# Nanobody substitutions at the interface with a Bacillus cytoplasmic protein

The target is a cytoplasmic protein from Bacillus.

Target sequence: MKYDYKITKYEDVDSLKIELPKEIEIVATFLEDDIQGIPIKWWLQQIDEVLNNIKEYNEFQGNLCAVQVKKEENLLVDLYSNHDPNICKIETTELRDLIEIWGQVQKNV

Starting nanobody, numbered sequentially along the chain: QLQLVESGGGLVQAGGSMRLSCAASRNIIDYVMGWHRQAPGKQRELVAKIWGIFRNSADSVKGRFTISRDNTKNTVYLQMNSLKVEDTAVYYCAAQHVPTLDTYWGQGTQVTVSS

Folding the sequences together gives this model.
């Protein structure tokens, strides 16, 4: 993993928090708020279709963020909060790894 | 480098509607476009954002305000319906260039909602 992460709990609620480096903080928003209610395998499939050359790119929107997947680099756009910058770039394989990690941590709650 | 010019503001009665326009000096395809507002004595707050076909609005205006874009005119719109006195503010167009993260702001347009 290129990026350090820390799993904690939000104060006063029974939900998990992922702390990420500042340059990819939008990924934490995506993991915590956008991938809820849909199986992790669906999110991984959107990435894997691009990594396996089934599609040249994929793009979709969750509740808060829009995501564009390309083979080497993903773009996440925060459409909800007053975050500055609105945009985060992350290596496609690193995003995939974070999604898998988040899925495993959620199973252990 | 990118210039943004807002228009369409003015005085409107509560319950009324208004459409703001933001004309960009060049193509906006590679930009995250947004509307922000600042009421007197308050911090500037996000109203809505759009990127490509994806958009969202702040909770305080959801269901009443809609952001849209016309790429052939390099223009972003804010349709404001069911206006309230608390919507009174200077409205600013913002653009963030996706490749560089550079951010550009318009000079703002005043919207005043009277009771």
């Amino acid at each position: 993993m290129k990026y350090d992460y820390k799993i904690t709990k939000y104060e006063d609620v029974d939900s998990l928090k992922i702390e990420l480096p500042k340059e990819i903080e939008i990924v934490a928003t995506f993991l915590e708020d956008d991938i809820q209610g849909i199986p992790i395998k669906w999110w991984l499939q959107q990435i894997d279709e691009v990594l396996n050359n089934i599609k040249e790119y994929n793009e979709f929107q969750g509740n808060l963020c829009a995501v564009q997947v390309k083979k080497e680099e993903n773009l996440l756009v925060d459409l909800y909060s007053n975050h500055d910058p609105n945009i985060c770039k992350i290596e496609t394989t690193e995003l995939r790894d974070l999604i898998e990690i988040w899925g495993q941590v959620q199973k252990n709650v | 480098q990118l210039q943004l010019v807002e228009s369409g503001g003015g005085l409107v009665q509560a319950g009324g509607s208004m459409r703001l326009s933001c004309a960009a000096s060049r193509n906006i395809i590679d930009y995250v476009m947004g509307w922000h507002r600042q009421a007197p004595g308050k911090q500037r707050e996000l109203v809505a954002k759009i990127w490509g076909i994806f958009r969202n609005s702040a909770d305080s205006v959801k269901g009443r305000f809609t952001i849209s874009r016309d790429n052939t005119k390099n223009t972003v719109y804010l349709q404001m319906n069911s206006l309230k006195v608390e919507d009174t503010a200077v409205y600013y167009c913002a653009a963030q260039h996706v490749p560089t993260l550079d951010t550009y702001w318009g000079q703002g347009t005043q919207v005043t909602v009277s009771s």

All structures and binding changes described here are computational predictions, not measurements.

## CDR contacts with the target's strands

The first candidate, H97L in CDR3, is predicted to compromise binding severely. Binder H97 only grazes target I87, yet with leucine there the nanobody cannot be placed reliably on the target. So slight a contact does not explain the loss. The starting design remains the current lead.

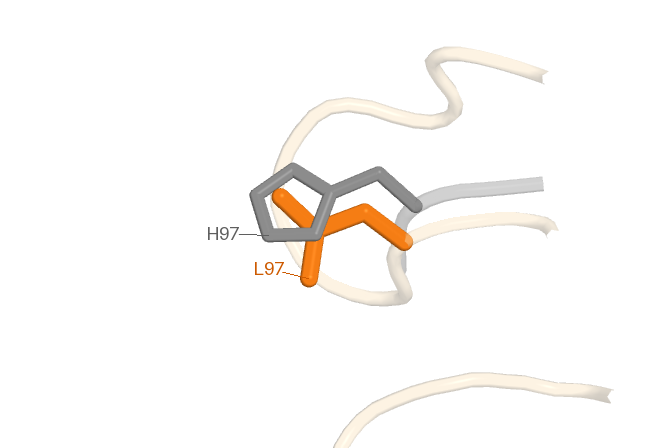
H97L is shown with the old side chain in gray and the new one in orange; target residues, blue in the close-ups, are too distant to be drawn here. Dashes in these pictures mark polar contacts in a single prediction; the discussion ignores those that don't recur across predictions.

F54E in CDR2 strongly disfavors modelled binding. Binder F54 lies against target strand residues E59, F60, Q61 and A66, whereas the glutamate candidate has no dependable binding mode. The substitution probably both removes a broad packing surface and brings a negative charge close to target E59.

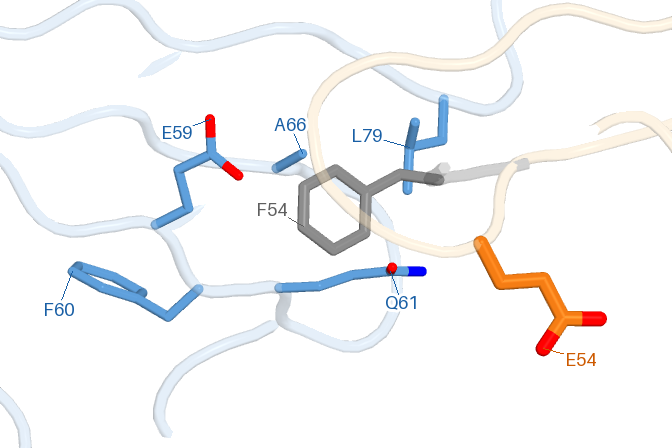
F54E is shown with target E59, F60, Q61, A66 and L79.

Introducing V98Q into CDR3 sharply decreases predicted affinity. Binder V98 rests on target L75 and I87, and with glutamine the arrangement of the complex becomes uncertain. A longer side chain ending in a polar amide is likely a poor match for this aliphatic patch.

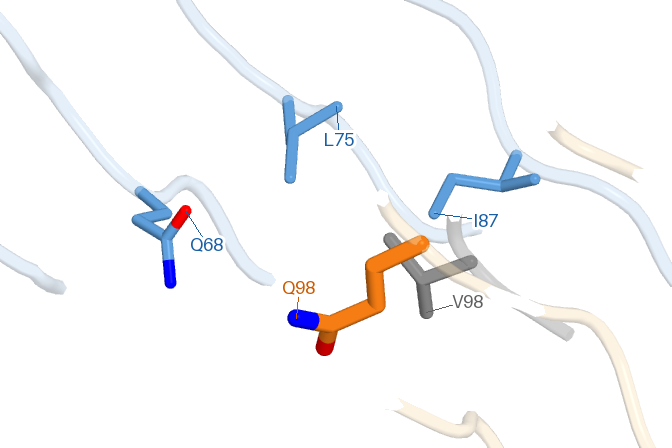
V98Q is shown with target Q68, L75 and I87.

In the model, V32H+L101T appears to weaken binding greatly. In the current lead, CDR1 residue V32 contacts target V77, N86 and I87, while CDR3 residue L101 covers target P85 and I87. The candidate yields no trustworthy complex. Both substitutions add polarity around target I87, a plausible cause, but their effects cannot be separated.

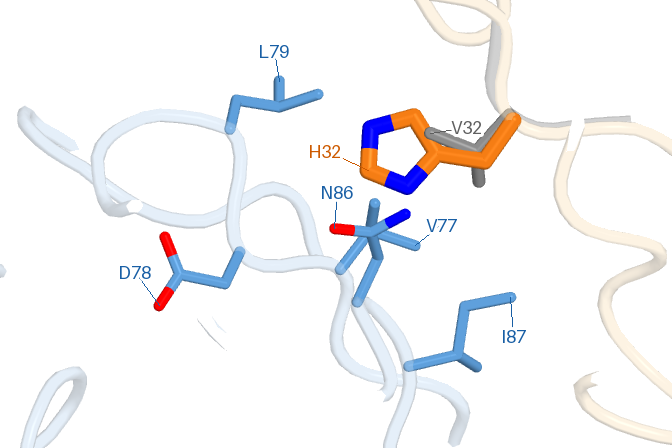
V32H, laid onto the earlier design's pose, is shown with target V77, D78, L79, N86 and I87.

V32L has a neutral influence on predicted binding. Leucine keeps the nonpolar contacts with target V77 and I87 but not the one with N86. Binder L46 and N56 gain hydrogen bonds to target N82 and L79, respectively, while binder K49 and Q96 lose some contacts around target P85 and N86. These changes may offset each other, and the starting design stays in place.

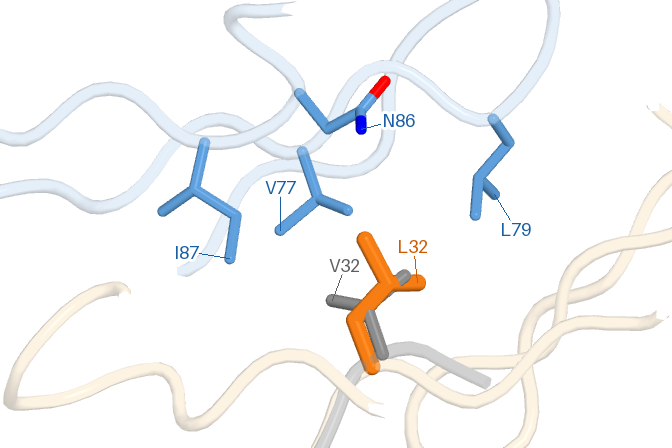
V32L is shown with target V77, L79, N86 and I87.

## Around target E59 and K89

Introducing I53R+P99D increases predicted affinity. Binder I53 has no persistent partner, whereas R53 forms a salt bridge with target E59. In CDR3, a backbone hydrogen bond from P99 to target K89 gives way to a salt bridge from D99. Complementing both target charges probably underlies the gain, although neither substitution is tested alone. This candidate becomes the current lead.

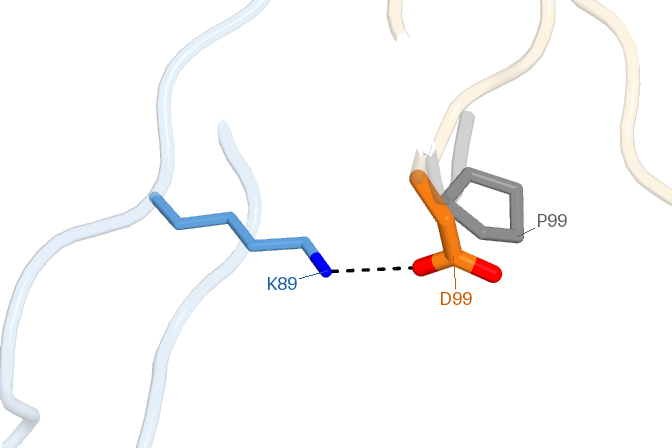
P99D is shown with target K89.

R53K+N56R appears neutral in the model. The shorter lysine at binder position 53 only brushes target E59, and the salt bridge is lost. Binder R56 lies along target L79 and Y80 and hydrogen bonds to the backbone of N63 instead of L79. Binder Q96 gains hydrogen bonds to target D84 and N86, but binder D59 releases target Y80. Gains and losses seem to balance, and neither substitution is kept.

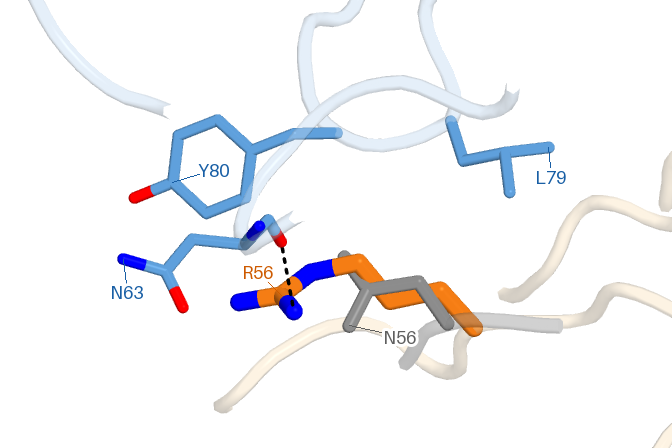
N56R is shown with target N63, L79 and Y80.

F54V strongly disfavors predicted binding. The binder's aromatic ring spans target E59, F60, Q61 and A66 in the current lead, and no reliable placement emerges without it. Since valine fares badly as well as glutamate, hydrophobicity alone seems insufficient: the site probably needs the reach and flat face of the ring.

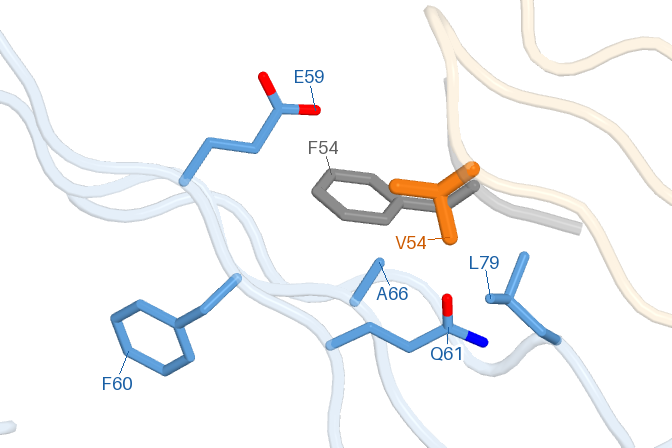
F54V is shown with target E59, F60, Q61, A66 and L79.

## The target loop from L79 to N86

Introducing K49L into CDR2 decreases predicted affinity. Binder K49 hydrogen bonds to the backbone of target D78 and S81 and to N86, while also resting against L79. Leucine preserves only the L79 contact. Binder Q96 picks up contacts with target P85 and N86, but these apparently do not replace the bonds made by the lysine's amino group.

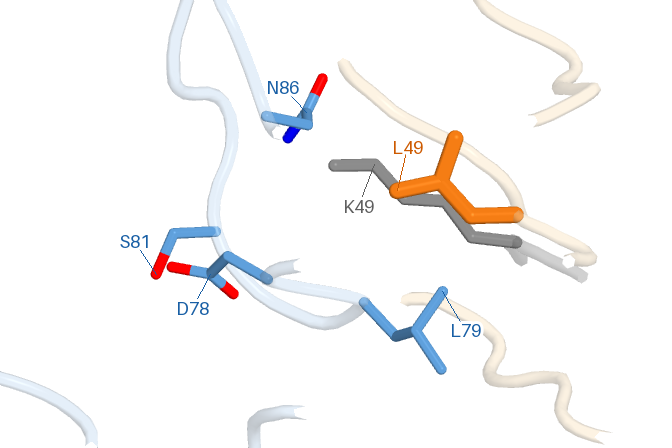
K49L is shown with target D78, L79, S81 and N86.

R55V+N56V is computed to impair binding severely. Binder R55 makes only glancing contact with target Q61 and L79, while binder N56 sits against L79 and hydrogen bonds to its backbone. With both valines, the binding geometry is unresolved. Loss of that bond, or strain from adjacent beta-branched residues in CDR2, could be responsible, but neither substitution can be singled out.

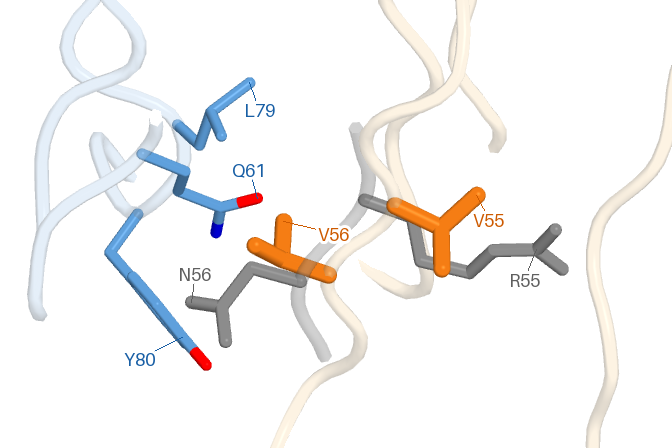
R55V+N56V is shown with target Q61, L79 and Y80.

K49T heavily disfavors binding in the model, leaving no credible docked arrangement. Threonine can form hydrogen bonds, but it is probably too short to reach target D78, S81 and N86 as lysine does. It may also give up the packing against target L79 that leucine retains, which would fit its larger penalty.

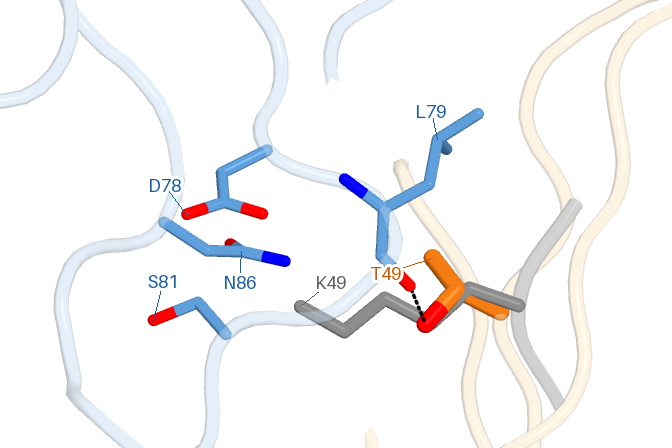
K49T is shown with target D78, L79, S81 and N86.

Introducing Q96Y into CDR3 leaves predicted affinity essentially unchanged. In the current lead, binder Q96 leans on target I87, whereas tyrosine merely skims target D84 and I87. The ring seems to be accommodated without finding a useful surface, and glutamine is retained.

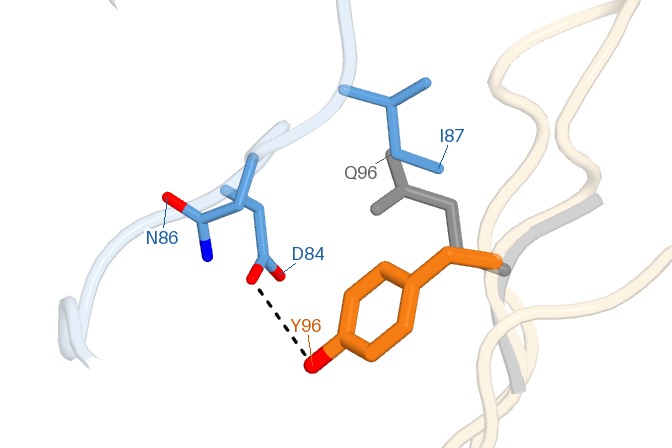
Q96Y is shown with target D84, N86 and I87.

I50V in CDR2 appears neutral in the predictions. Both isoleucine and valine have only marginal contact with target L79, so removing a methyl group probably changes little that the target encounters. The current lead still carries only I53R+P99D.

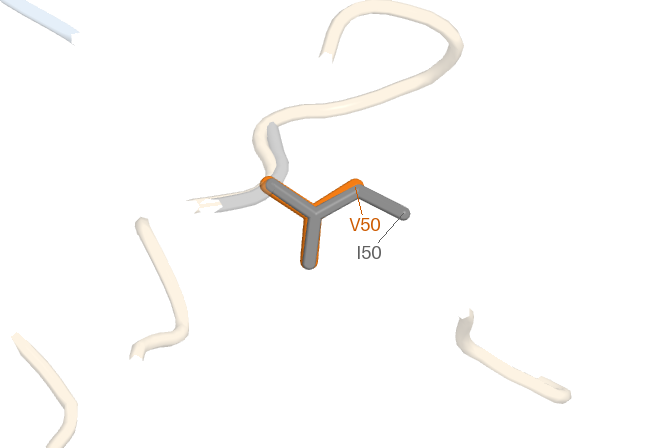
I50V is shown with no target residue near enough to be drawn.

## The strand surface and its edge at target Q61

V32L, now combined with I53R+P99D, strongly favors predicted binding and is carried forward in the current lead. Like valine, leucine contacts target V77 and I87, and binder V98 gains packing against I87. The larger side chain may fill this hydrophobic cluster more snugly. However, the same substitution is neutral in the starting design, so its benefit seems to depend on the other substitutions in a way the contacts do not fully explain.

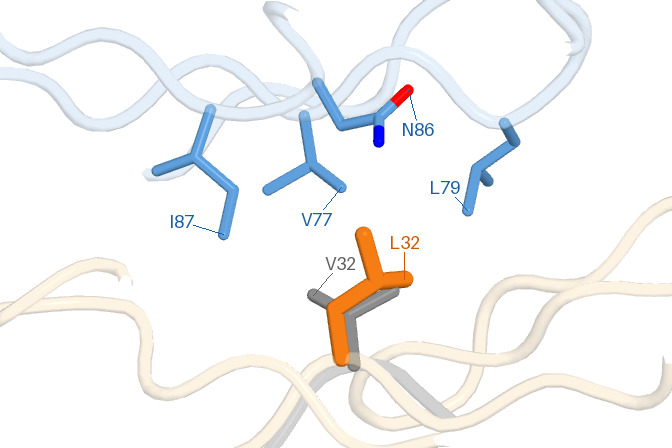
V32L is shown beside target V77, L79, N86 and I87.

Introducing R55K into CDR2 leaves computed affinity about the same, and the substitution is not kept. Lysine, like arginine, makes only faint contact with target Q61 and L79. Exchanging one flexible, positively charged side chain for another would be expected to matter little where neither forms a salt bridge with the target.

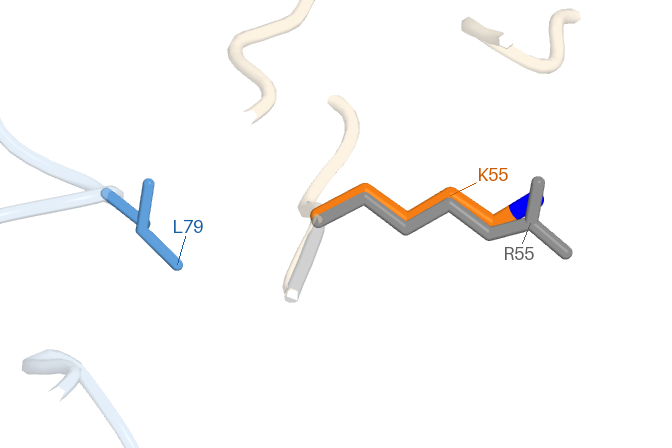
R55K is shown with target L79.

In the model, D99W appears to compromise binding. Tryptophan lies against target L75 and K89, but the salt bridge between binder D99 and target K89 disappears. Charge pairing seems to be worth more here than added nonpolar surface, and the current lead keeps its aspartate.

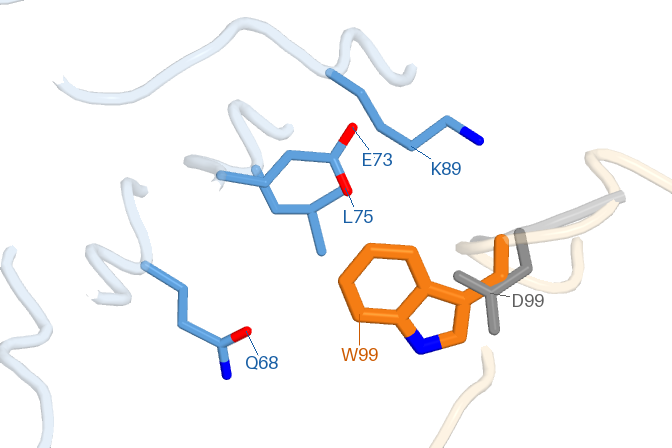
D99W is shown with target Q68, E73, L75 and K89.

R55T has a neutral influence on modelled binding. In place of arginine's light contacts, binder T55 makes a backbone hydrogen bond to target Q61. Binder Q96 gains a hydrogen bond to target D84, while binder L46 loses its backbone bond to target N82. The exchange brings no evident net benefit, and the current lead is unchanged.

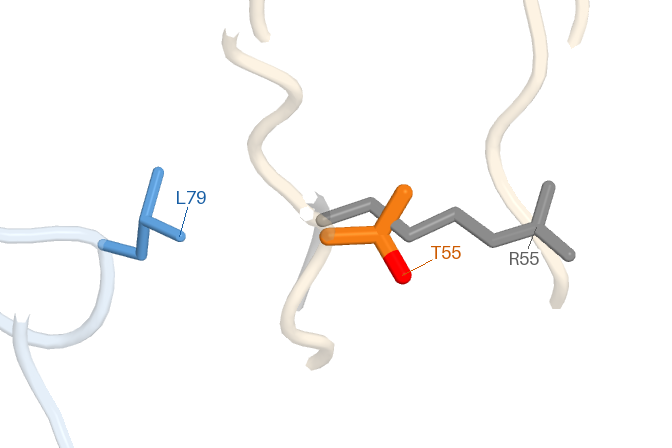
R55T is shown with target L79.

Introducing R55W increases predicted affinity, and this candidate becomes the current lead. Where arginine only grazes the target, W55 makes a backbone hydrogen bond to target Q61. Binder N56 shifts its hydrogen bond from the backbone of target L79 to that of N63, and binder Q96 gains one to target N86. Threonine forms the same Q61 bond without benefit, so that bond alone is unlikely to explain the gain. The bulky indole may instead adjust how CDR2 sits, though the contacts do not establish this.

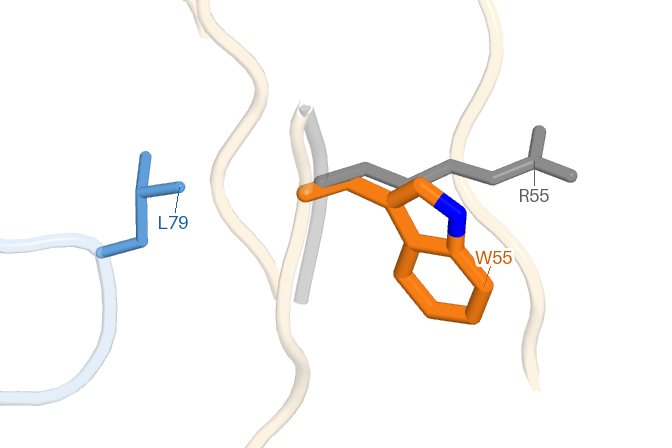
R55W is shown with target L79.

## The interface as a whole

The best design overall carries V32L+I53R+R55W+P99D. It is predicted to bind far better than the starting nanobody, and its interface is modelled with confidence.

Final sequence: QLQLVESGGGLVQAGGSMRLSCAASRNIIDYLMGWHRQAPGKQRELVAKIWGRFWNSADSVKGRFTISRDNTKNTVYLQMNSLKVEDTAVYYCAAQHVDTLDTYWGQGTQVTVSS

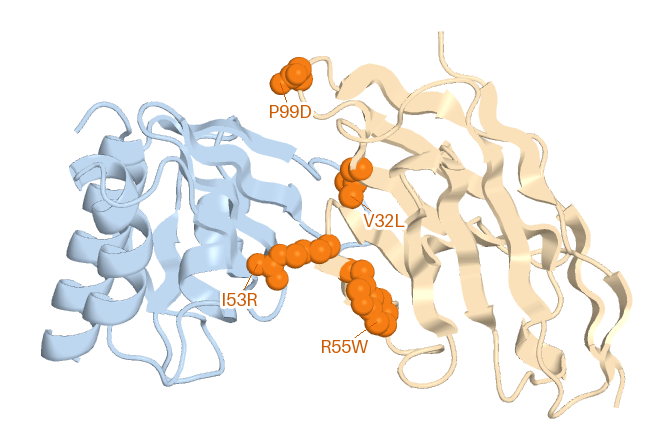
The whole final complex is shown with the target in pale blue, the binder in pale orange and the side chains that differ from the start as orange spheres.

The predictions favor a binder that covers the target's strands with well-fitted nonpolar side chains. Binder F54 supplies an aromatic face for target E59, F60, Q61 and A66, and binder W51, which is never varied, covers target A66, Q68, L75 and V77. Aliphatic residues at binder positions 32, 98 and 101 surround target I87, with leucine preferred at 32 once R53 and D99 are present.

Around this core, the predictions favor complementary charges and polar groups with enough reach. These are arginine at binder position 53 opposite target E59, aspartate at 99 opposite target K89, and lysine at 49 to bond with target D78, S81 and N86. Binder L46, N56 and D59 add contacts with the target's loops. Tryptophan is the best residue tried at binder position 55, while I50V and Q96Y are tolerated without gain.

The changes to avoid, according to the predictions, are replacing binder F54 with a small or acidic residue, placing polar side chains against the hydrophobic patch around target I87, and trading binder K49 or D99 for uncharged residues. H97L and the pair R55V+N56V are also strongly disfavored, and H97L shows that a residue with little target contact is not necessarily free to change.